Student: The binder covers two areas of its target, a ClpS core domain-containing adaptor protein from Bacteroidota: an acidic N-terminal helix with a hydrophobic face, and a second helix with its neighboring strand.

The target sequence is: MSTQEKVLEEVLVEELTSLNNEIILYNDELNTFDHVINTLIKVCSHTAEQAEQCSLIVHYNGKCTVKTGEYKELKPQCTQLLEAGLSAEIV

The starting minibinder, with 92 residues and three helices, is: GELSPAEEEARVQKLRKAIKAKFAELNKMIKEMRKKDSGEFARLFSIMERNLDQAEKRFDEAVDKKNDKGIRDAIQRLKQAKQWFLEFKAGQ

The predicted pose of the binder on its target:
């Protein structure tokens, strides 16, 4: 089995499963779209388009998962979001 | 198994096709919801479609170049796009 075959098989299985923690961002009426977008780009490594998509979902639905991963990798990011004045938690 | 080079390439393309079907499934779901939208969420749907299209193009490029990291990155983008769509849909 070639290396590329192994990678393709792994990613196909990975797409179907997820057991990661999540950072959830909640809507608040105190932060501008620009502040939320810039913070997500800086802290969660979003592209501008990803940050805008998250910000709209937060606006329309009240919350959005902005990052997934292992808890120890998410905790510093979630702390930075809170320090920027955003309402976030890890679940 | 011991596969010839041609058989290995055929298996790679079969796996590629299966993964591209996942992109197509999500794209179809987004477009179906967009057709029912009065235009209220037009910008959001446009961004969803663009992000998904970009992820699929990156996937195809990464497969062509045998870029394993690029393949994994493209699938992370697909998973994120799917999660965001499903979260939005559930909130409506």
């Amino acid at each position: 089995m070639s290396t590329q075959e192994k990678v393709l098989e792994e990613v196909l299985v990975e797409e179907l499963t997820s057991l990661n923690n999540e950072i959830i961002l909640y809507n608040d009426e105190l932060n501008t779209f620009d502040h939320v977008i810039n913070t997500l780009i800086k802290v969660c490594s979003h592209t501008a388009e990803q940050a805008e998509q998250c910000s709209l979902i937060v606006h329309y639905n009240g919350k959005c998962t902005v990052k997934t991963g292992e808890y120890k990798e998410l905790k510093p990011q979630c702390t930075q979001l809170l320090e920027a004045g955003l309402s976030a938690e890890i679940v | 198994g011991e596969l010839s080079p041609a058989e290995e390439e055929a298996r790679v393309q079969k796996l590629r096709k299966a993964i591209k079907a996942k992109f197509a499934e999500l794209n179809k779901m987004i477009k179906e919801m967009r057709k029912k939208d009065s235009g209220e969420f037009a910008r959001l749907f446009s961004i969803m479609e663009r992000n998904l299209d970009q992820a699929e193009k990156r996937f195809d490029e990464a497969v062509d170049k045998k870029n394993d990291k690029g393949i994994r990155d493209a699938i992370q983008r697909l998973k994120q796009a799917k999660q965001w769509f499903l979260e939005f849909k559930a909130g409506q």

Tutor: All the structures and binding effects we discuss are computed, not measured.

Student: The binder's Asn51, in helix 2, rests against the target's Glu49 and hydrogen-bonds to Gln53. True or false: N51K changes binding very little.

Tutor: False; predicted binding deteriorates. The variant cannot be placed reliably on the target, so its contacts are unknown. Lysine may be unable to reproduce the short amide's hydrogen bond.

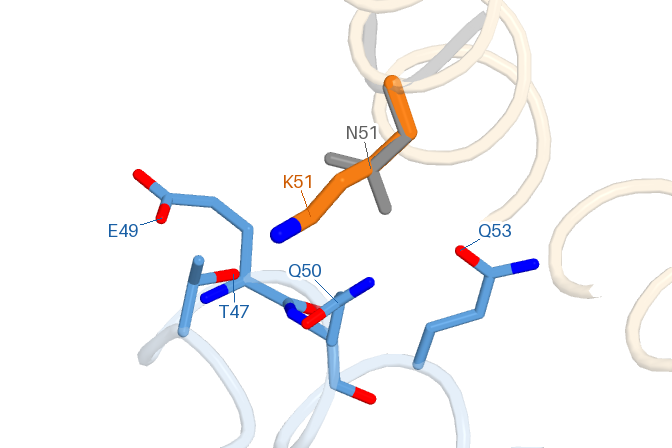
N51K is overlaid on the earlier design's pose, with the old side chain gray, the new one orange, and target residues Thr47, Glu49, Gln50 and Gln53 blue. These views use one predicted model apiece and draw its polar contacts as dashes; the description keeps to bonds found in a majority of the models.

Student: Binder Ile75, in helix 3, touches target Val11. Would I75V bind better or worse than the running best?

Tutor: Neither; the prediction is about the same. Valine still reaches Val11, while binder Ile71 trades that residue for target Gln4. The extra methyl group seems dispensable.

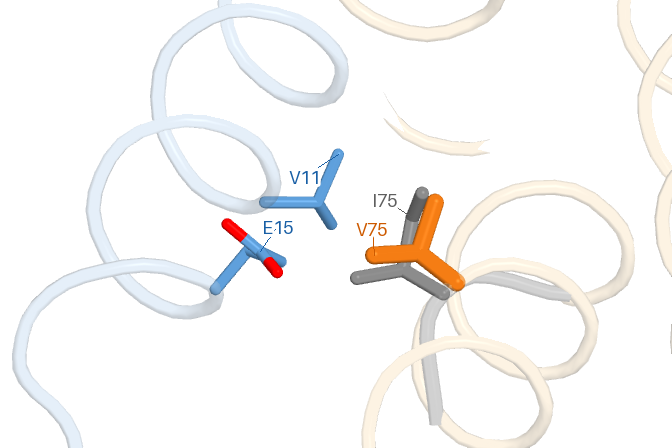
I75V is shown with target Val11 and Glu15.

Student: Binder Val63, in helix 2, makes a backbone hydrogen bond to target Gln4. Is V63S an upgrade?

Tutor: No, more of a predicted sidegrade. Serine keeps the bond, presumably because it needs no particular side chain. Elsewhere, binder Phe88 loses contact with target Tyr60.

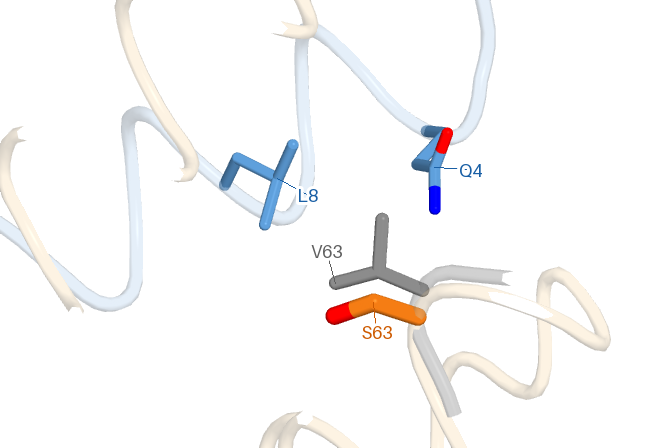
V63S is shown with target Gln4 and Leu8.

Student: Ser38, in a binder loop, has no lasting target contact. Quick check on S38D: gain, loss, or wash?

Tutor: A wash, as modelled. Aspartate finds no steady partner either, so its charge probably matters little here.

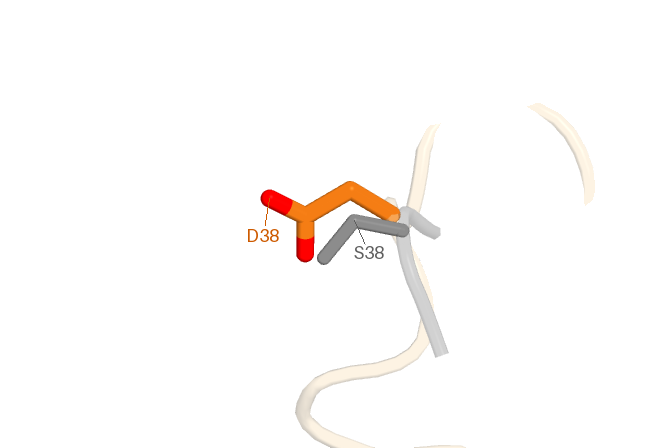
S38D is shown with no target residue close enough to draw.

Student: The binder's Gly1 also lacks a steady contact. Would you estimate that G1N strengthens, weakens or preserves binding?

Tutor: Preserves it, by this estimate. Asparagine stays unengaged too, which suggests this terminus lies outside the interface.

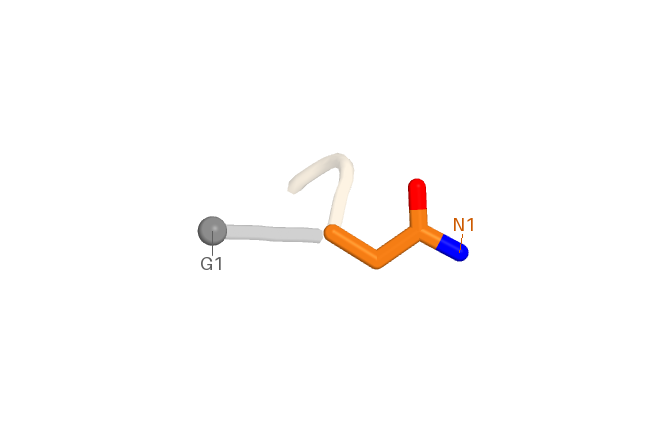
G1N is shown with the old binder overlaid on the new pose and no target residue nearby.

Student: Phe41, in a binder loop, lies against target Tyr60. How does F41V compare with the running best?

Tutor: It probably underperforms, and the prediction settles on no dependable bound arrangement. Valine may be a poor substitute for a broad aromatic ring against tyrosine.

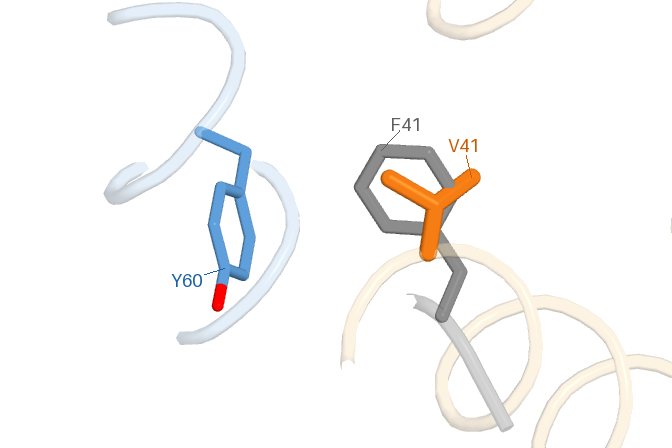
F41V is shown with target Tyr60.

Student: Binder Ile19, in helix 1, meets target Leu8 and Leu12. True or false: I19V changes binding very little.

Tutor: True, in the prediction. Valine loses Leu8 but keeps Leu12. Other binder residues also cover Leu8, which may cushion the loss.

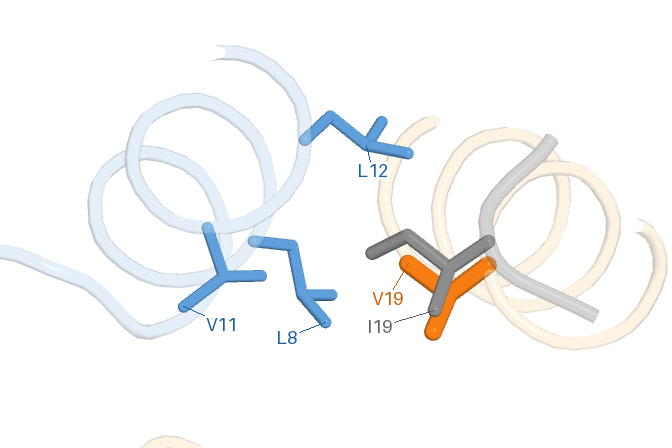
I19V is shown with target Leu8, Val11 and Leu12.

Student: Binder Ile47, in helix 2, sits against target Glu52 and Gln53. Would I47V bind better or worse than the running best, still our starting design?

Tutor: Better, by prediction, so it is carried forward. Valine keeps both contacts and adds target Glu49, while binder Arg50 gains a salt bridge to Glu52. The smaller side chain may let the helices settle together, although some packing on target Val11 and Glu15 is lost.

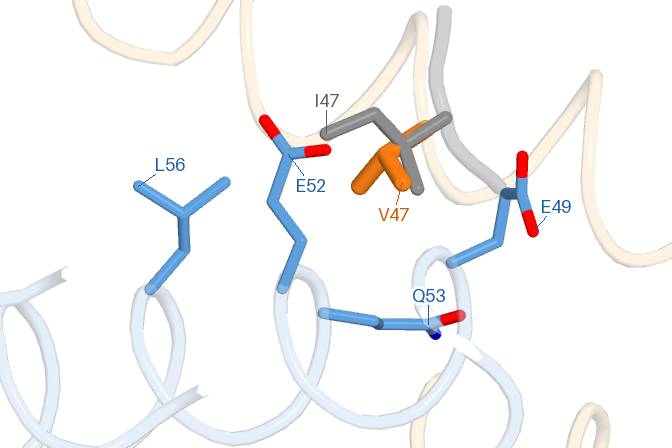
I47V is shown with target Glu49, Glu52, Gln53 and Leu56.

Student: Binder Arg11, in helix 1, forms salt bridges with target Glu5 and Glu9. Is R11K an upgrade?

Tutor: No, a computed sidegrade, so arginine stays. Lysine makes both bridges, suggesting that either positive side chain suits this acidic patch.

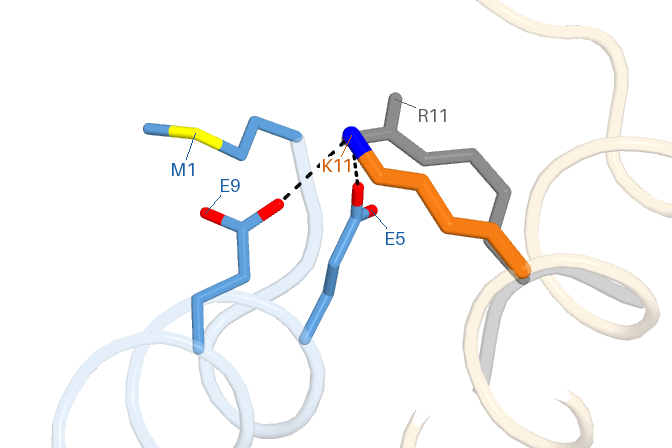
R11K is shown with target Met1, Glu5 and Glu9.

Student: Binder Ala81, in helix 3, only grazes target Gln53. Is A81L a gain, loss, or wash?

Tutor: A large predicted loss. No trustworthy placement emerges to explain it, but there may be too little room for leucine here.

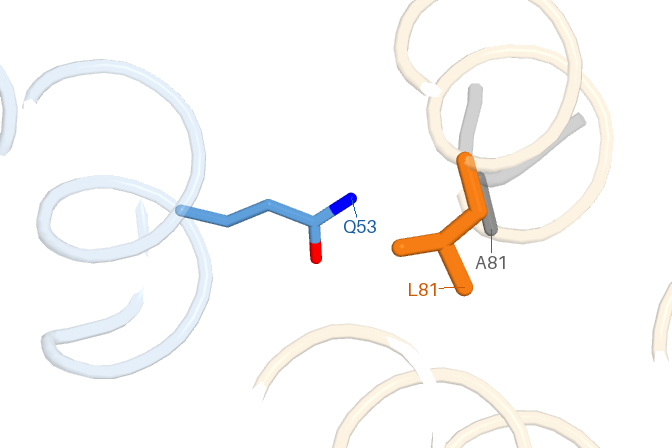
A81L is shown with target Gln53.

Student: Binder Arg43, in helix 2, forms a salt bridge with target Glu52 and leans on Leu56. What is your best estimate: does R43E strengthen, weaken or preserve binding?

Tutor: Weakens it greatly, by this estimate. Glutamate still touches Leu56 but puts a negative charge beside Glu52, probably turning attraction into repulsion.

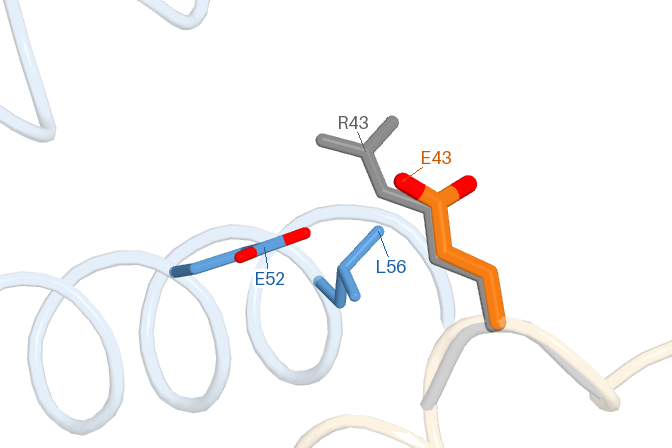
R43E is shown with target Glu52 and Leu56.

Student: Glu40, in a binder loop, makes a backbone hydrogen bond to target Tyr60. Evaluate E40Q against the running best.

Tutor: It is expected to match it, and is not kept. Glutamine only brushes Tyr60, so that hydrogen bond seems to contribute little.

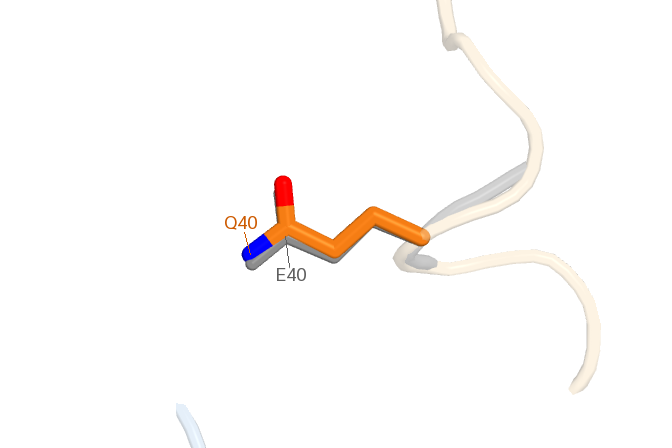
E40Q is shown with no target residue within drawing range.

Student: Back to binder Phe41 and its contact with target Tyr60. True or false: F41I changes binding very little.

Tutor: False; predicted binding deteriorates sharply. Isoleucine still touches Tyr60, but binder Val47 loses target Glu49, and binder Glu8 comes near the like-charged target Glu5. Since valine also fares poorly, this site seems to prefer an aromatic ring to a branched aliphatic group.

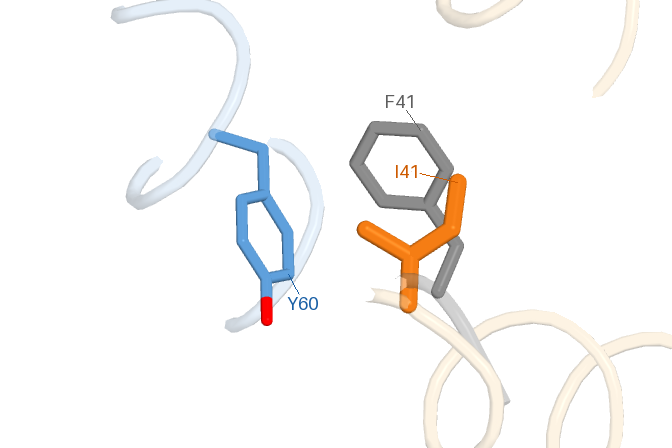
F41I is shown with target Tyr60.

Student: Binder Val47 now contacts target Glu49, Glu52 and Gln53. Would V47H bind better or worse than the running best?

Tutor: Worse, as computed. Histidine hydrogen-bonds to Glu49 and touches the other two, while binder Arg50 switches its salt bridge from Glu52 to Glu49. The ring's bulk may cost more than the new bond returns.

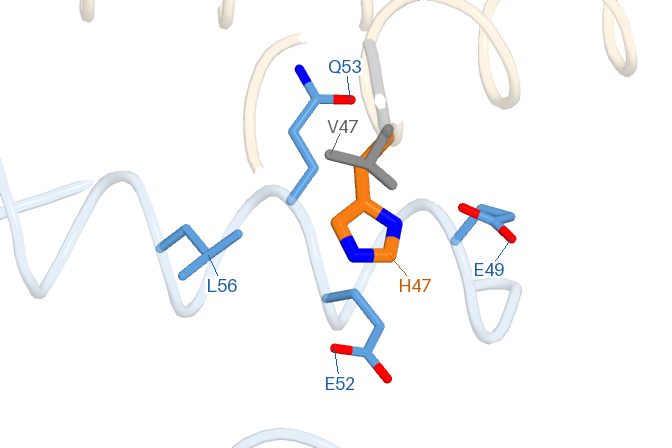
V47H is shown with target Glu49, Glu52, Gln53 and Leu56.

Student: Binder Arg77, in helix 3, just skims target Thr47 and Gln50. Is R77S an upgrade?

Tutor: No, the prediction is a sidegrade, so arginine remains. Serine retains only a faint contact with Gln50, and the position looks peripheral.

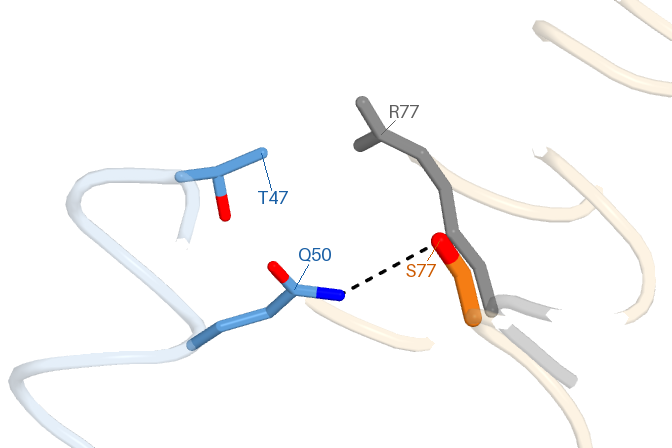
R77S is shown with target Thr47 and Gln50.

Student: Binder Leu44, in helix 2, nestles among target Gln53, Leu56, Ile57 and Tyr60. Quick check on L44A: gain, loss, or wash?

Tutor: A heavy loss, as modelled. Alanine keeps Leu56 and Tyr60 but no longer reaches Gln53 or Ile57, probably leaving this largely hydrophobic patch underfilled.

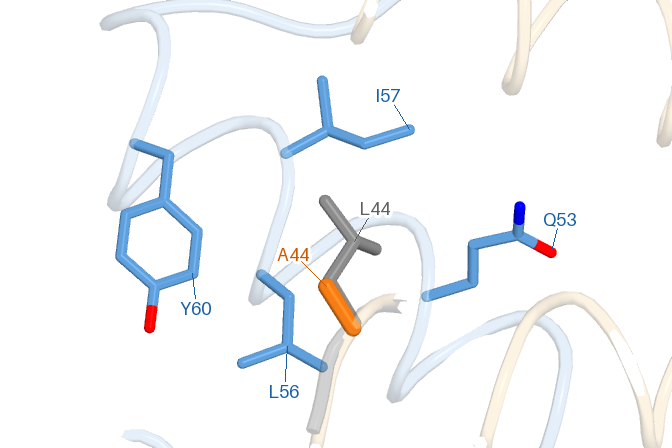
L44A is shown with target Gln53, Leu56, Ile57 and Tyr60.

Student: In the running best, Gln83 of helix 3 has only marginal contact with target Glu22, Thr65 and Thr68. Do you expect Q83R to strengthen, weaken or preserve binding?

Tutor: Strengthen it, by this estimate, so the replacement joins I47V in the running best. Arginine merely grazes target Leu16 and Thr68, which does not explain the gain. Shifts elsewhere may help: binder Lys22 now meets target Leu12 and binder Glu87 meets target Cys64, though contacts with target Gln4 and Leu8 thin out.

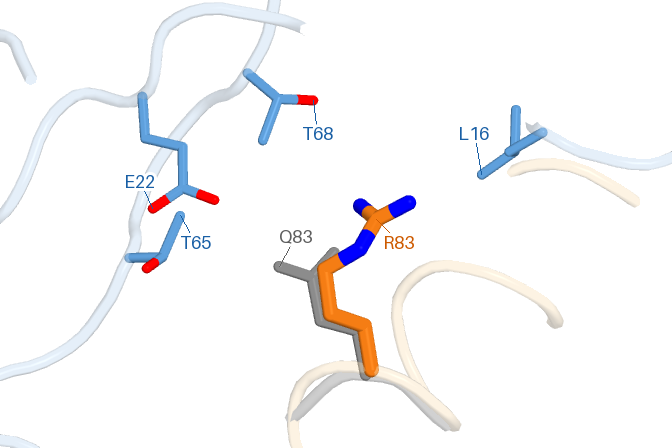
Q83R is shown with target Leu16, Glu22, Thr65 and Thr68.

Student: Binder Ile75 still rests on target Val11. Evaluate I75G against the running best.

Tutor: It is predicted to outperform it, and is kept. Glycine hardly reaches Val11, but binder Val12 regains target Leu8 and binder Ile71 regains target Gln4. Glycine usually destabilizes helices, yet removing this side chain may allow a closer fit than trimming it to valine does.

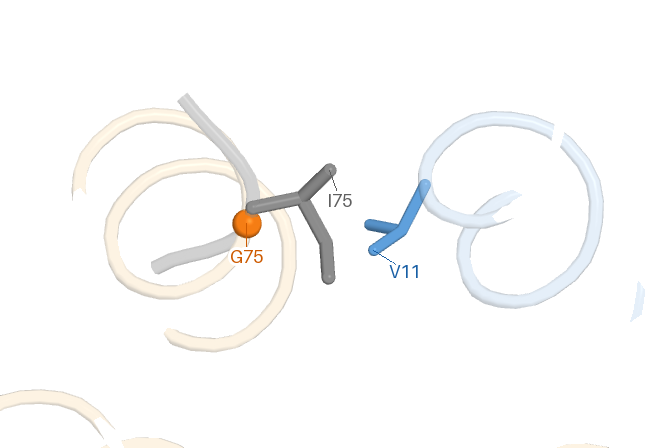
I75G is shown with target Val11.

Student: Which variant ranks highest overall?

Tutor: The one combining I47V, Q83R and I75G, which is predicted to bind far better than the start, with a confidently modelled interface.

Its sequence is: GELSPAEEEARVQKLRKAIKAKFAELNKMIKEMRKKDSGEFARLFSVMERNLDQAEKRFDEAVDKKNDKGIRDAGQRLKQAKRWFLEFKAGQ

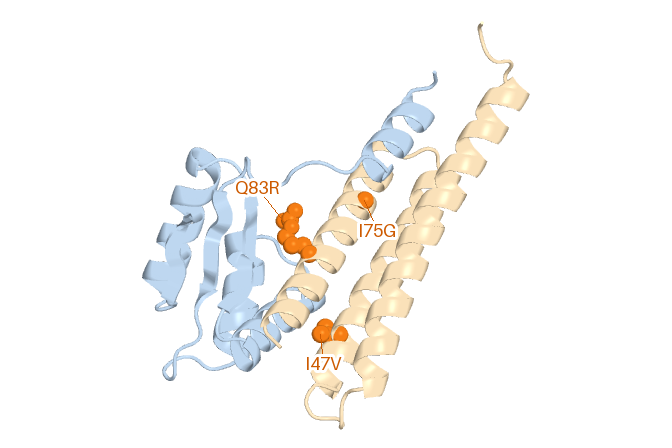
The whole final complex shows the target in pale blue, the binder in pale orange, and side chains that differ from the start as orange spheres.

Student: So what does this target want from a binder?

Tutor: The predictions favor a close fit along the target helix from Glu49 to Tyr60. On the binder, that means aromatic Phe41, positive Arg43, a full-sized hydrophobic Leu44, compact Val47 and hydrogen-bonding Asn51. In helix 3, they favor glycine at 75, a small residue at 81, and arginine at 83, which hydrogen-bonds to target Thr68 in the final model.

Binder Trp84 and Glu87 engage the target strand at Thr65, and binder Leu15, Phe59 and Ile71 cover target Leu8, though no variant tests these positions. Facing that N-terminal target helix, the binder tolerates arginine or lysine at 11 and isoleucine or valine at 19.

The predictions argue against giving the binder valine or isoleucine at 41, a negative charge at 43, alanine at 44, lysine at 51, or added bulk at 47 or 81.